# Substitutions in an antibody Fv modelled against PhoB

The starting design is an antibody Fv whose heavy and light chains sit side by side on an actinomycete phosphate regulon transcriptional regulatory protein, PhoB (SphR), possibly a single domain of it.

Target: MPAVRRLQLGSLTIDTGRLTVEIDDEEVHLTPTELRILMLLTEEPGNVYSREKMAYTVWGYQWAGDSRVVDVHIQRLRKKIGSTRIETVRGFGYRFAG

Starting design: VH: EVKLEESGGGLVQPGGSMKLSCAASGFTFSDHLMDWVRQSPEKGLEWVAEIQSKASSYATNYAESVKGRFTISRDDSRSVVYLQMNNLKPEDTGIYYCTGKPPLYWGQGTTLTVSS VL: DIVLTQSPASLAVSLGQRATISCRASESRPPLFSQLYNWFQQKAGQPPKFLIYAASKLASGVPARFSGSGSGTDFSLIIHPVEEDDTAVYFCQQDRPNSVTFGGGTKLEIK

Predicted structure:
């Protein structure tokens, strides 16, 4: 079975092998943290991920900081890929909406 | 010092019910998800269920093998997580571990045996 | 779910030598997600003990003779030098949100 190297989500393309992201075939530079968040949210589009799960996925089990630091990175990611692609689900976390 | 202490295991007939408890101390229980992992000779270590913190509205997830039969819950005021197990089957037999800030802290486990 | 296959199922290693335990995942992951792979040690009659996280990082209190490496589908736990206290079963784990799975275990014996 071939590995999935390119994930196409509307105009958004994620190349998991090259670690690149494009919108309408224009490359968008993401930090490693932003890319990890985007790849997590797009594993199962529409699935809601809590800040705690996002923080531990990105920074690991020794992360002692406030999981709301995730909000800062979500804001940065929204500025780069569009504010409507990532939805806040109040009281639960975040999901990829398209 | 983090401590997790499971209780409530025992012998039960197939089709029966059992409720496990896990008392937690030494960390801020209400801020963290908790889960249950079981161990048997046939299947090894198998994740069973998780329950997230209040900040995530206590969202739960279950292994496919237990969906519809098991319910995880928590009481933050007592720092306890529970596992209600219904319609028990012989393949549910094993040692049930509670984990806190998974996979970091583990209890000693409580043994469930489902046999006629 | 991601199936983790460990090899060998058991090994016997002389005191002071190197033990190498392998874990292969059924699905490839980019290097950015190696933080989701962990190793545990379980001695007889005890619960699993957190040993290695993020494929290669030592958990608190774990001696430097333990090390982990790997990316993609292939991960290794290395114990060098092996000591008597290392007699145990070792498990790999992947900790993907909503999909936590463990390897079948590798029994280490000191000859």
């Amino acid at each position: 079975m071939p590995a999935v190297r390119r994930l196409q989500l509307g105009s958004l393309t994620i190349d998991t092998g090259r670690l690149t992201v494009e919108i309408d075939d224009e490359e968008v530079h993401l930090t490693p943290t932003e890319l990890r968040i985007l790849m997590l949210l797009t594993e199962e589009p529409g699935n809601v991920y809590s800040r705690e799960k996002m923080a531990y996925t990105v920074w690991g089990y020794q992360w002692a900081g406030d999981s709301r630091v995730v909000d800062v990175h979500i804001q940065r990611l929204r500025k780069k890929i569009g504010s409507t692609r990532i939805e806040t689900v109040r009281g639960f976390g975040y999901r990829f909406a398209g | 010092e983090v401590k997790l202490e499971e209780s409530g295991g025992g012998l039960v007939q197939p089709g029966g019910s059992m409720k496990l408890s896990c008392a937690a101390s030494g960390f801020t229980f209400s801020d963290h998800l908790m889960d249950w992992v079981r161990q048997s000779p046939e299947k090894g270590l198998e994740w069973v269920a998780e329950i997230q913190s209040k900040a995530s509205s206590y969202a739960t997830n279950y292994a496919e093998s237990v969906k519809g039969r098991f319910t995880i819950s928590r009481d933050d005021s007592r720092s306890v997580v529970y596992l209600q197990m219904n319609n028990l089957k012989p393949e549910d037999t094993g040692i049930y571990y509670c984990t806190g800030k998974p996979p970091l802290y583990w209890g000693q486990g409580t043994t469930l045996t489902v046999s006629s | 779910d991601i199936v983790l296959t460990q090899s060998p199922a058991s090994l016997a290693v002389s005191l002071g030598q190197r033990a190498t335990i392998s874990c292969r995942a059924s699905e490839s992951r980019p290097p950015l997600f190696s933080q989701l792979y962990n190793w545990f040690q379980q001695k007889a009659g005890q619960p699993p003990k957190f040993l290695i996280y993020a494929a290669s990082k030592l958990a608190s209190g774990v001696p430097a003779r333990f090390s982990g490496s790997g990316s993609g589908t292939d991960f290794s736990l290395i114990i060098h030098p092996v000591e008597e206290d290392d007699t145990a079963v070792y498990f790999c784990q992947q900790d993907r949100p909503n999909s936590v799975t463990f390897g079948g275990g590798t029994k280490l014996e000191i000859k």

Binder residues carry H: (heavy) or L: (light), and target residues have no prefix. Numbering runs sequentially along each chain and follows no antibody scheme. All structures are computed, and every verdict on binding is a prediction from the modelled interface, not a measurement.

CDR-L1 lies against a helix bearing Leu35, Arg36, Met39 and Glu43. H:Glu50 and L:Asn98 meet Lys53 on another helix, CDR-H2 reaches Gly91 and Phe92, and both chains surround the loop residue Tyr61. Each round modifies the best design so far and is compared with it.

## Round 1: H:Ser57Thr, L:Leu32Val, L:Leu36Phe, L:Arg96Gly

This set is predicted to diminish binding greatly and is dropped. Originally, H:Ser57 hydrogen-bonds to the Gly91 backbone, L:Leu32 nestles against Leu19, Leu35 and Arg36, L:Leu36 touches Thr57, and L:Arg96 in CDR-L3 pairs with Glu43. The variant cannot be placed reliably, but valine's shorter reach and glycine's lack of charge are plausible costs.

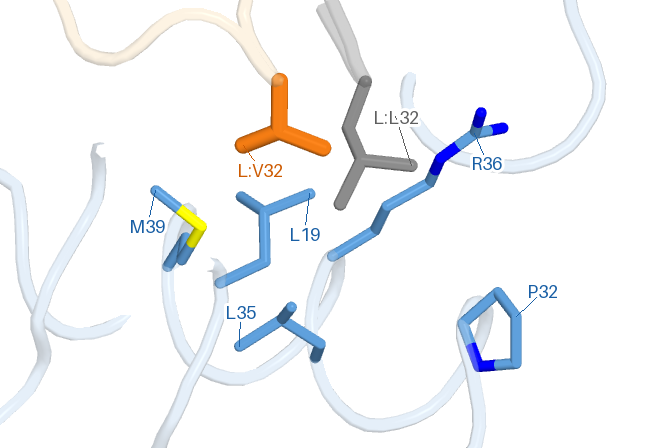
L:Leu32Val near Leu19, Leu35, Arg36 and Met39, with the old side chain gray, the new one orange and target residues blue. In every panel, a dashed line is a polar contact in that particular model; some don't hold up in repeat predictions, and the text doesn't count them.

## Round 2: H:Ser57Asp, L:Tyr53Leu

The pair comes out behind in the prediction, with no dependable pose. Aspartate cannot donate serine's hydrogen bond to a backbone carbonyl, and leucine lacks the hydroxyl available to the framework residue L:Tyr53 for bonding with Gln62. Either loss could matter.

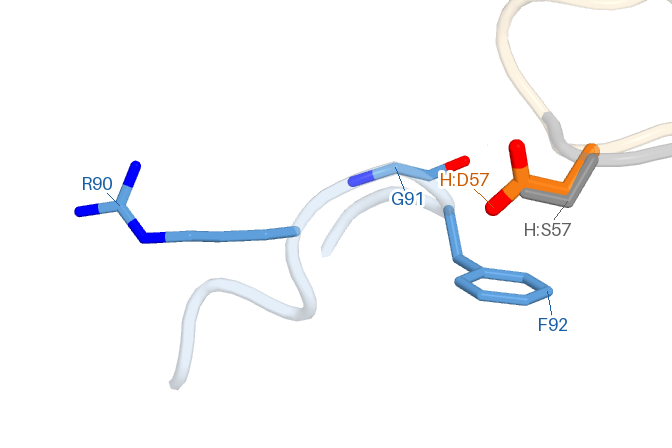
H:Ser57Asp near Gly91 and Phe92, overlaid on the earlier pose.

## Round 3: H:Ser53Ile, H:Ser56Leu

The predicted effect is strongly negative. These CDR-H2 serines only graze the target, H:Ser53 at Glu52 and H:Ser56 at Ser50, Gly91 and Phe92. Bulky hydrophobic groups may crowd this largely polar edge, though no trustworthy pose emerges to confirm it.

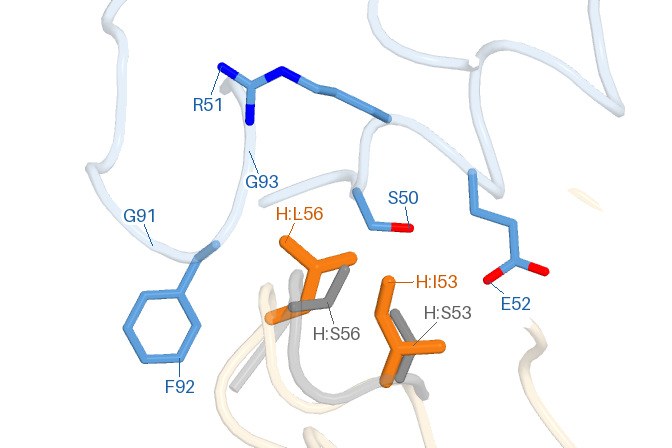
H:Ser56Leu and H:Ser53Ile near Ser50, Glu52 and Phe92, overlaid on the earlier pose.

## Round 4: H:Ala55Asp, H:Leu104Pro

These substitutions are expected to enhance affinity, and both are carried forward. In CDR-H2, an alanine that brushed Gly91 becomes an aspartate forming a salt bridge with Arg68. In CDR-H3, proline rests against Tyr61, where leucine had no lasting contact. Charge pairing and ring packing could each contribute.

CDR-L1 also adjusts: L:Pro30 moves from Met39 to Glu43, L:Pro31 meets Thr16, and L:Gln35 loses its bond to the Thr57 backbone.

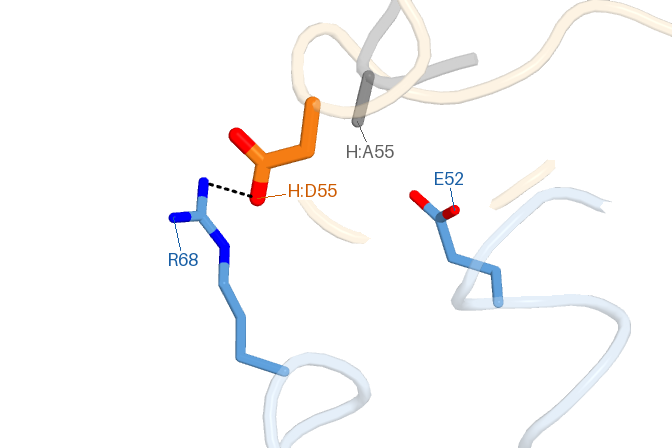
H:Ala55Asp with Glu52 and Arg68.

## Round 5: H:Ser53Asn, H:Ser57Asn, L:Pro31Leu, L:Pro97Ser

The combination is predicted to be harmful and is set aside. H:Asn53 preserves serine's hydrogen bond to Glu52, but H:Asn57 loses the bonds to Gly91 and L:Leu31 leaves Thr16. In CDR-L3, L:Ser97 trades proline's packing on Leu40, Tyr49 and Lys53 for hydrogen bonds to Glu43 and Lys53. The pose shifts and the Arg68 salt bridge disappears, so the new polar contacts apparently fail to repay the losses.

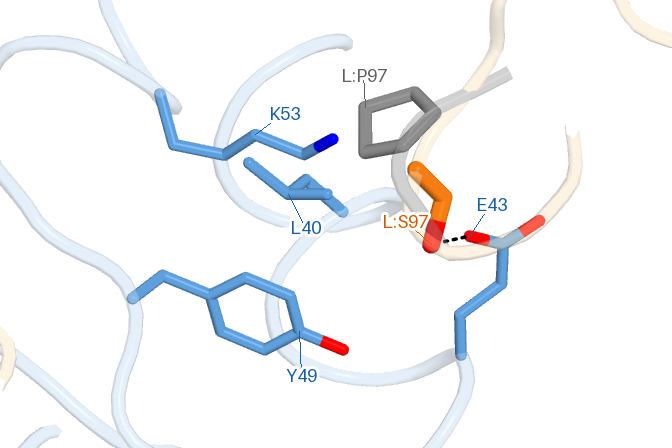
L:Pro97Ser among Leu40, Glu43, Tyr49 and Lys53, with the old binder overlaid on the new pose.

## Round 6: H:Lys101Gln, L:Arg29Met, L:Leu32Gly, L:Asn98Gln

A large drop in affinity is expected, and the variant finds no reliable placement. Methionine cannot replace the salt bridge from L:Arg29 to Glu43, and glycine removes the hydrophobic side chain of L:Leu32. The glutamines may also disturb the contact of H:Lys101 in CDR-H3 with Tyr56 and the bond from L:Asn98 to Lys53.

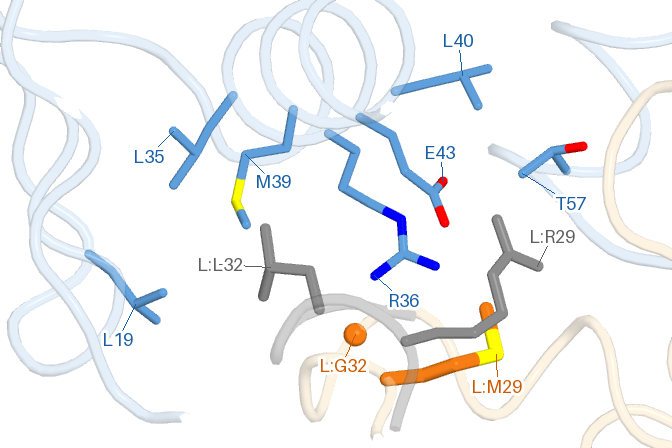
L:Leu32Gly and L:Arg29Met near Leu19, Leu35, Met39 and Glu43, overlaid on the earlier pose.

## Round 7: H:Pro103Ile, L:Asp95Thr

This variant falls far behind in the prediction. Beforehand, H:Pro103 in CDR-H3 skims Tyr61, while L:Asp95 in CDR-L3 packs against and hydrogen-bonds to it. Both substitutions could unsettle the surroundings of that ring, but the pose is too uncertain to tell.

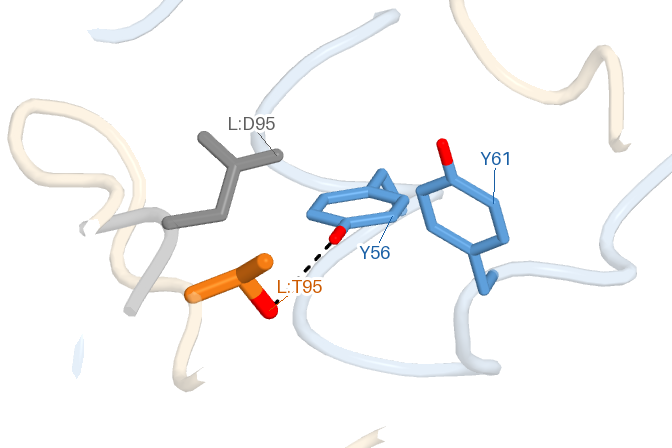
L:Asp95Thr with Tyr56 and Tyr61.

## Round 8: H:Ser53Asn, L:Pro31Ile, L:Leu36Glu, L:Ser60Tyr

Predicted binding diminishes sharply, and no credible pose results. In the best design so far, H:Ser53 bonds to Glu52 and L:Pro31 rests on Thr16, while L:Leu36 lightly touches Thr57 and L:Ser60 in CDR-L2 grazes Gln62. A looser CDR-L1, an added charge or tyrosine's bulk might each be responsible.

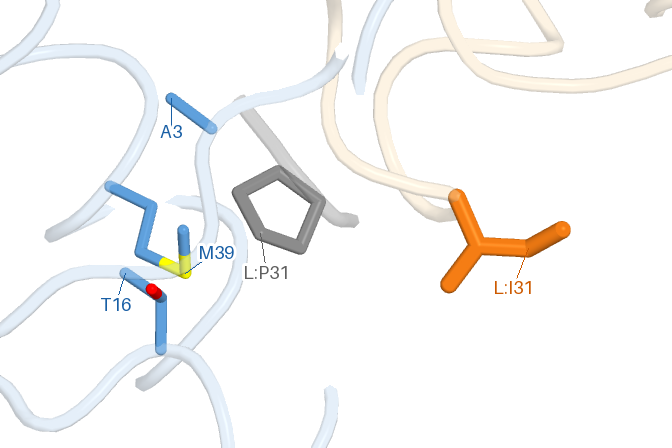
L:Pro31Ile near Ala3, Thr16 and Met39, overlaid on the earlier pose.

## Round 9: L:Leu32Ala, L:Phe33Pro

These neighbouring substitutions are predicted to be very harmful. Together, the original CDR-L1 residues cover Leu19, Leu35, Arg36, Met39, Leu40 and Thr57. Smaller side chains probably leave this mostly hydrophobic patch underfilled, and proline may bend the loop, although the modelled pose is unreliable.

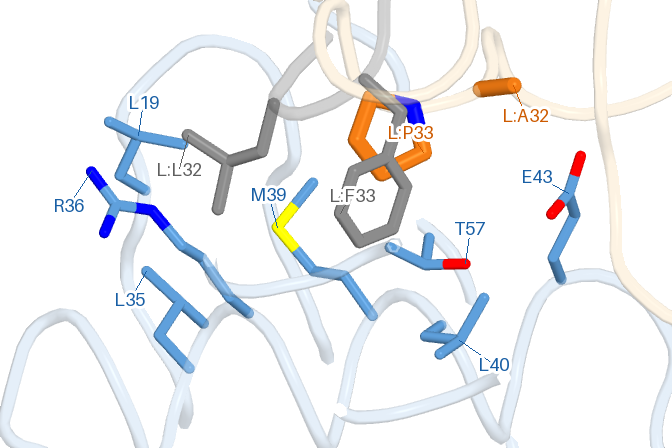
L:Phe33Pro and L:Leu32Ala near Leu19, Leu35, Met39 and Leu40.

## Round 10: L:Ser28Ala, L:Asn98Asp

Affinity is expected to be much reduced. L:Ser28 in CDR-L1 has no persistent target contact, whereas L:Asn98 hydrogen-bonds to Lys53. Aspartate looks a natural partner for lysine, but H:Glu50 already supplies one, and another acid may be unwelcome. Without a dependable pose, this remains conjecture.

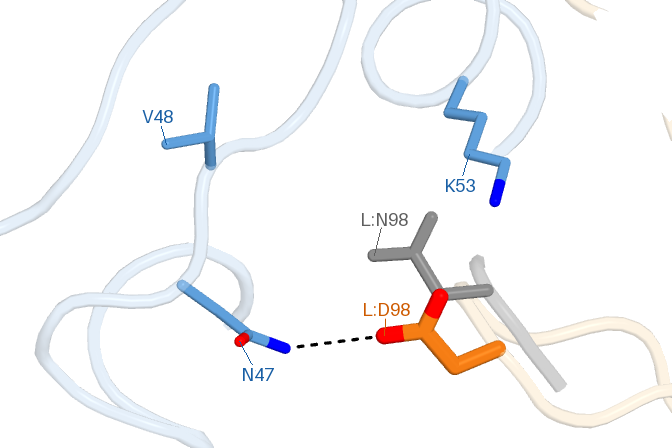
L:Asn98Asp with Asn47, Val48 and Lys53.

## Round 11: H:Ser53Lys, H:Pro104Ile

Here the predicted effect is negative. H:Lys53 turns serine's hydrogen bond with Glu52 into a salt bridge, and H:Ile104 still packs against Tyr61. However, H:Asp55 loses Arg68 and sits near the like-charged Glu52, H:Ser57 loses its backbone bond to Gly91, and H:Pro102 leaves Tyr56. The new salt bridge seems to come at its neighbours' expense.

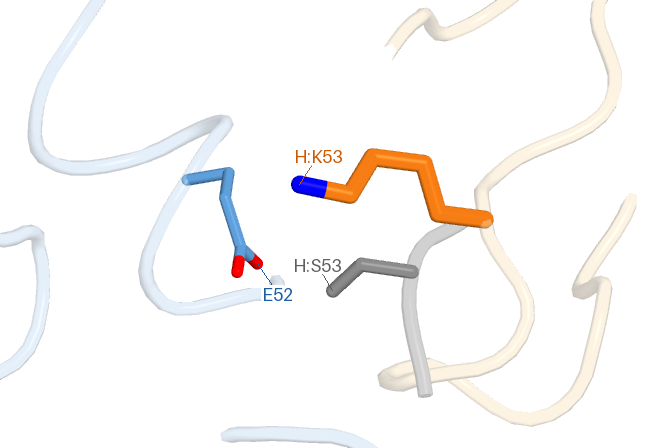
H:Ser53Lys with Glu52.

## Round 12: H:Ser57Asn, H:Lys101Ile

The pair is predicted to diminish binding and is not kept. H:Ile101 retains lysine's packing on Tyr56, adds a backbone bond to it and reaches Tyr61. H:Asn57, though, merely touches Gly91, giving up serine's hydrogen bonds and its contact with Phe92. As in round 5, asparagine appears to fit this spot poorly.

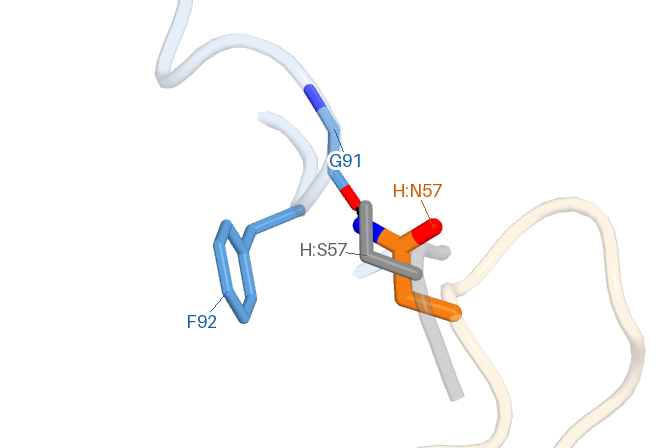
H:Ser57Asn with Gly91 and Phe92.

## Round 13: H:Pro102Tyr, L:Phe33Leu, L:Gln35Asn, L:Arg96Lys

This set is predicted to boost binding greatly and becomes the best design so far. In CDR-H3, H:Tyr102 keeps proline's contacts with Tyr56 and Tyr61 and extends to Glu52. L:Lys96 forms salt bridges with both Glu43 and Glu44, where arginine paired only with Glu43. L:Leu33 holds Met39 and Leu40 but releases Arg36 and Thr57, and L:Asn35 loses glutamine's faint touch on Arg36.

Elsewhere, L:Tyr53 bonds to Gln62 and the L:Ser60 backbone to Tyr61, while L:Leu32 and L:Pro97 shed some packing. Wider aromatic coverage and fuller charge pairing are plausible reasons for the gain, but no substitution is isolated.

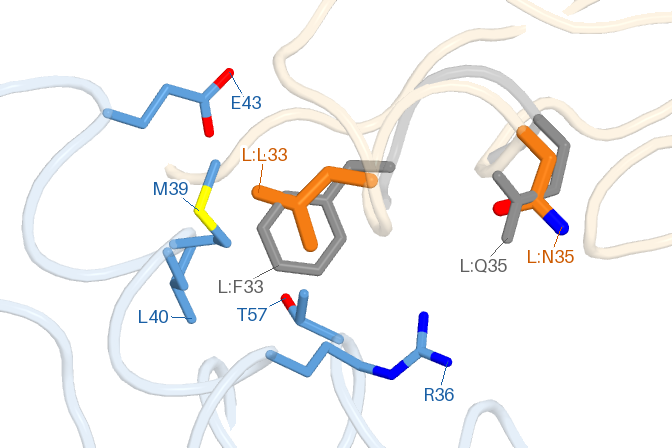
L:Phe33Leu and L:Gln35Asn near Arg36, Met39, Leu40 and Thr57.

## Round 14: H:Pro103Ile, L:Ser34Gln

Reduced affinity is expected. Neither H:Pro103 nor L:Ser34 in CDR-L1 holds the target steadily, and nor do their replacements. The effect seems indirect, perhaps through loop shape: L:Lys96 loses its packing on Glu43 and Glu44, and L:Ser60 its bond to Tyr61, despite small gains elsewhere.

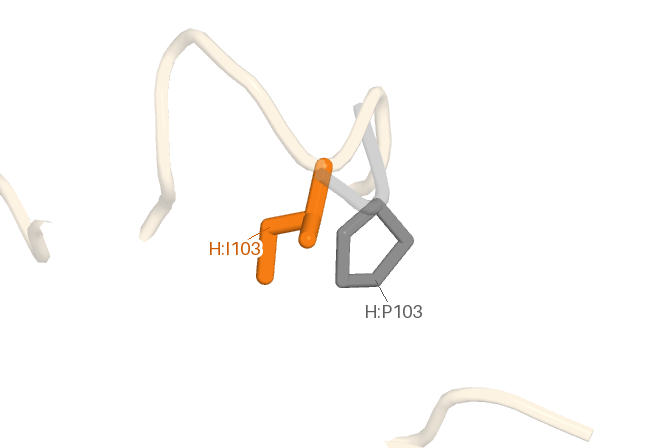
H:Pro103Ile, with no target residue close enough to be drawn.

## Round 15: L:Ser34Gln, L:Asp95Thr

The pair is predicted to be harmless but no improvement, so it is not adopted. L:Gln34 again stays clear of the target, and L:Thr95 gives up only aspartate's glancing contact with Tyr56. Since both are tolerated here, H:Pro103Ile becomes the likelier culprit in rounds 7 and 14, though round 7 used a different parent design.

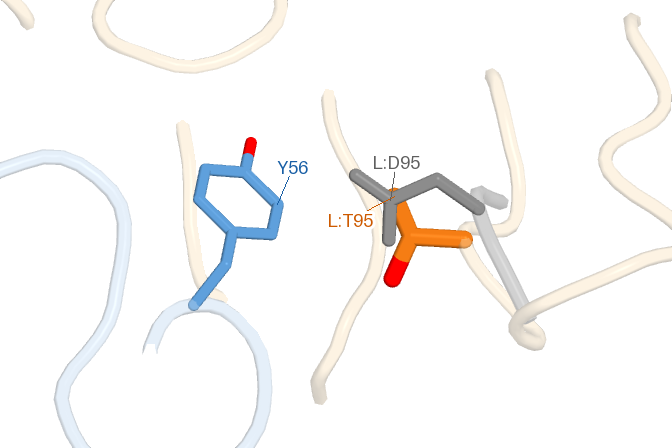
L:Asp95Thr with Tyr56.

## Round 16: H:Pro104Ile, L:Arg29His, L:Pro30His, L:Asp95Phe

The prediction puts this variant behind. L:His30 adds Leu7 and Met39 to proline's contact with Glu43, L:Phe95 packs against Lys53 and Tyr56, and H:Ile104 keeps Tyr61. Against this, the mostly neutral L:His29 offers Glu43 a hydrogen bond in place of a salt bridge, and H:Tyr102 loses Glu52. Extra packing apparently does not compensate.

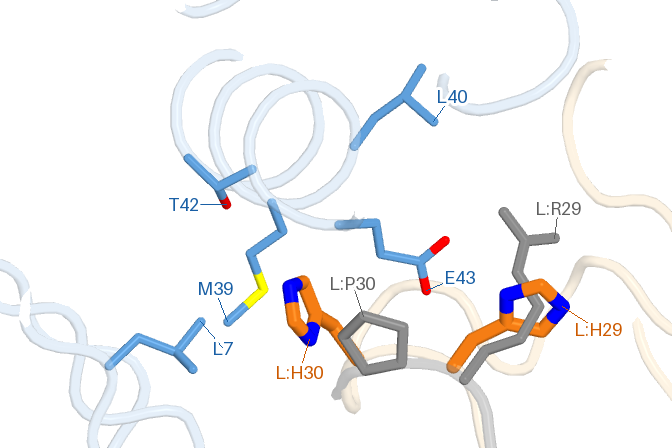
L:Pro30His and L:Arg29His near Leu7, Met39 and Glu43.

## Round 17: H:Asp31His, H:Ser56Gly

A strongly negative effect is predicted. H:His31 in CDR-H1 grazes Glu52 just as aspartate did, and H:Gly56 keeps only the light touch on Gly91, leaving Ser50 and Phe92. Hydrogen bonds from H:His32 to Glu52 and from L:Ser60 to Tyr61 vanish. These modest changes do not fully explain so large a fall.

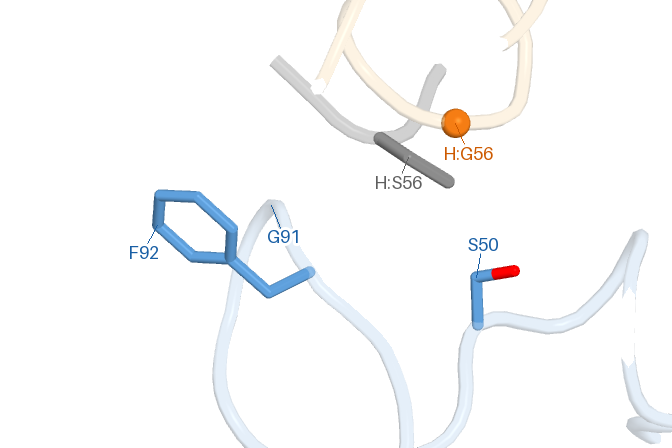
H:Ser56Gly with Ser50, Gly91 and Phe92.

## Round 18: H:Leu33Phe, L:Arg29Phe, L:Pro30Leu, L:Lys96His

The variant comes out far behind in the prediction and is discarded. H:Phe33 in CDR-H1 reproduces leucine's contacts with Glu52 and Lys53, and L:Leu30 adds a backbone bond to Glu43. But L:Phe29 only packs against Glu43 and L:His96 only hydrogen-bonds to it, so the salt bridges to Glu43 and Glu44 are gone. That probably matters, alongside the lost bond from H:Gln52 to Ser50.

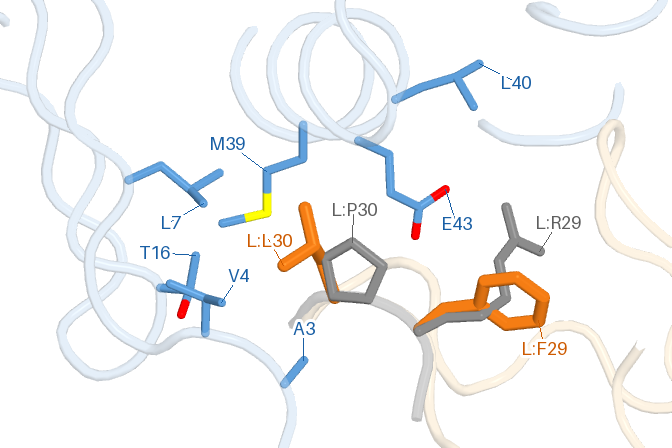
L:Pro30Leu and L:Arg29Phe near Thr16, Met39, Leu40 and Glu43.

## The final design

The best design overall comes from round 13 and carries H:Ala55Asp, H:Pro102Tyr, H:Leu104Pro, L:Phe33Leu, L:Gln35Asn and L:Arg96Lys. It is predicted to bind far better than the starting design, with moderate confidence in the modelled interface. The Arg68 salt bridge from round 4 is not among its main contacts.

Final design: VH: EVKLEESGGGLVQPGGSMKLSCAASGFTFSDHLMDWVRQSPEKGLEWVAEIQSKDSSYATNYAESVKGRFTISRDDSRSVVYLQMNNLKPEDTGIYYCTGKYPPYWGQGTTLTVSS VL: DIVLTQSPASLAVSLGQRATISCRASESRPPLLSNLYNWFQQKAGQPPKFLIYAASKLASGVPARFSGSGSGTDFSLIIHPVEEDDTAVYFCQQDKPNSVTFGGGTKLEIK

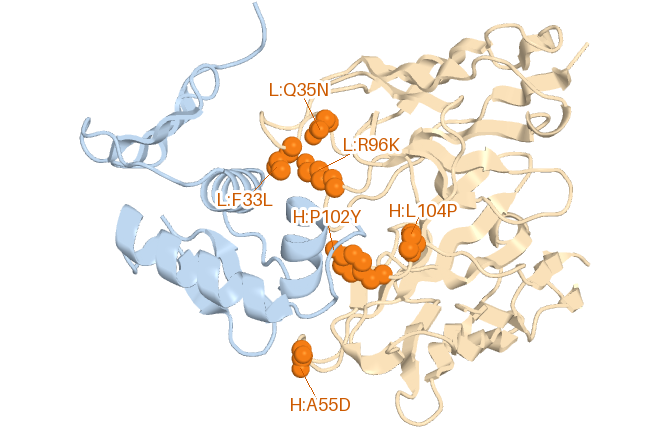
The whole final complex, with the target pale blue, the binder pale orange and side chains that differ from the start as orange spheres.

## What this target wants from a binder

The predictions favor positive charges at L:29 and L:96, facing Glu43 and Glu44. Beside them, they favor leucines at L:32 and L:33 over Leu19, Leu35, Met39 and Leu40, and L:Pro97 against Leu40 and Tyr49. Around Tyr56 and Tyr61 the preferred design uses rings: H:Tyr102, H:Pro104, L:Phe50 and L:Tyr53.

The polar contacts to preserve are H:Glu50 and L:Asn98 with Lys53, H:His32 and the H:Leu33 backbone with Glu52, H:Gln52 with Ser50, and the small hydroxyl-bearing H:Ser57 with Gly91.

Variants fare worse in the predictions when they shrink L:Leu32, remove the charges facing Glu43, replace H:Ser57 or H:Pro103, or put bulk at H:53 and H:56. Because substitutions are always tested together, these are patterns rather than isolated effects. Added contacts tend not to pay when existing salt bridges or backbone hydrogen bonds are lost with them.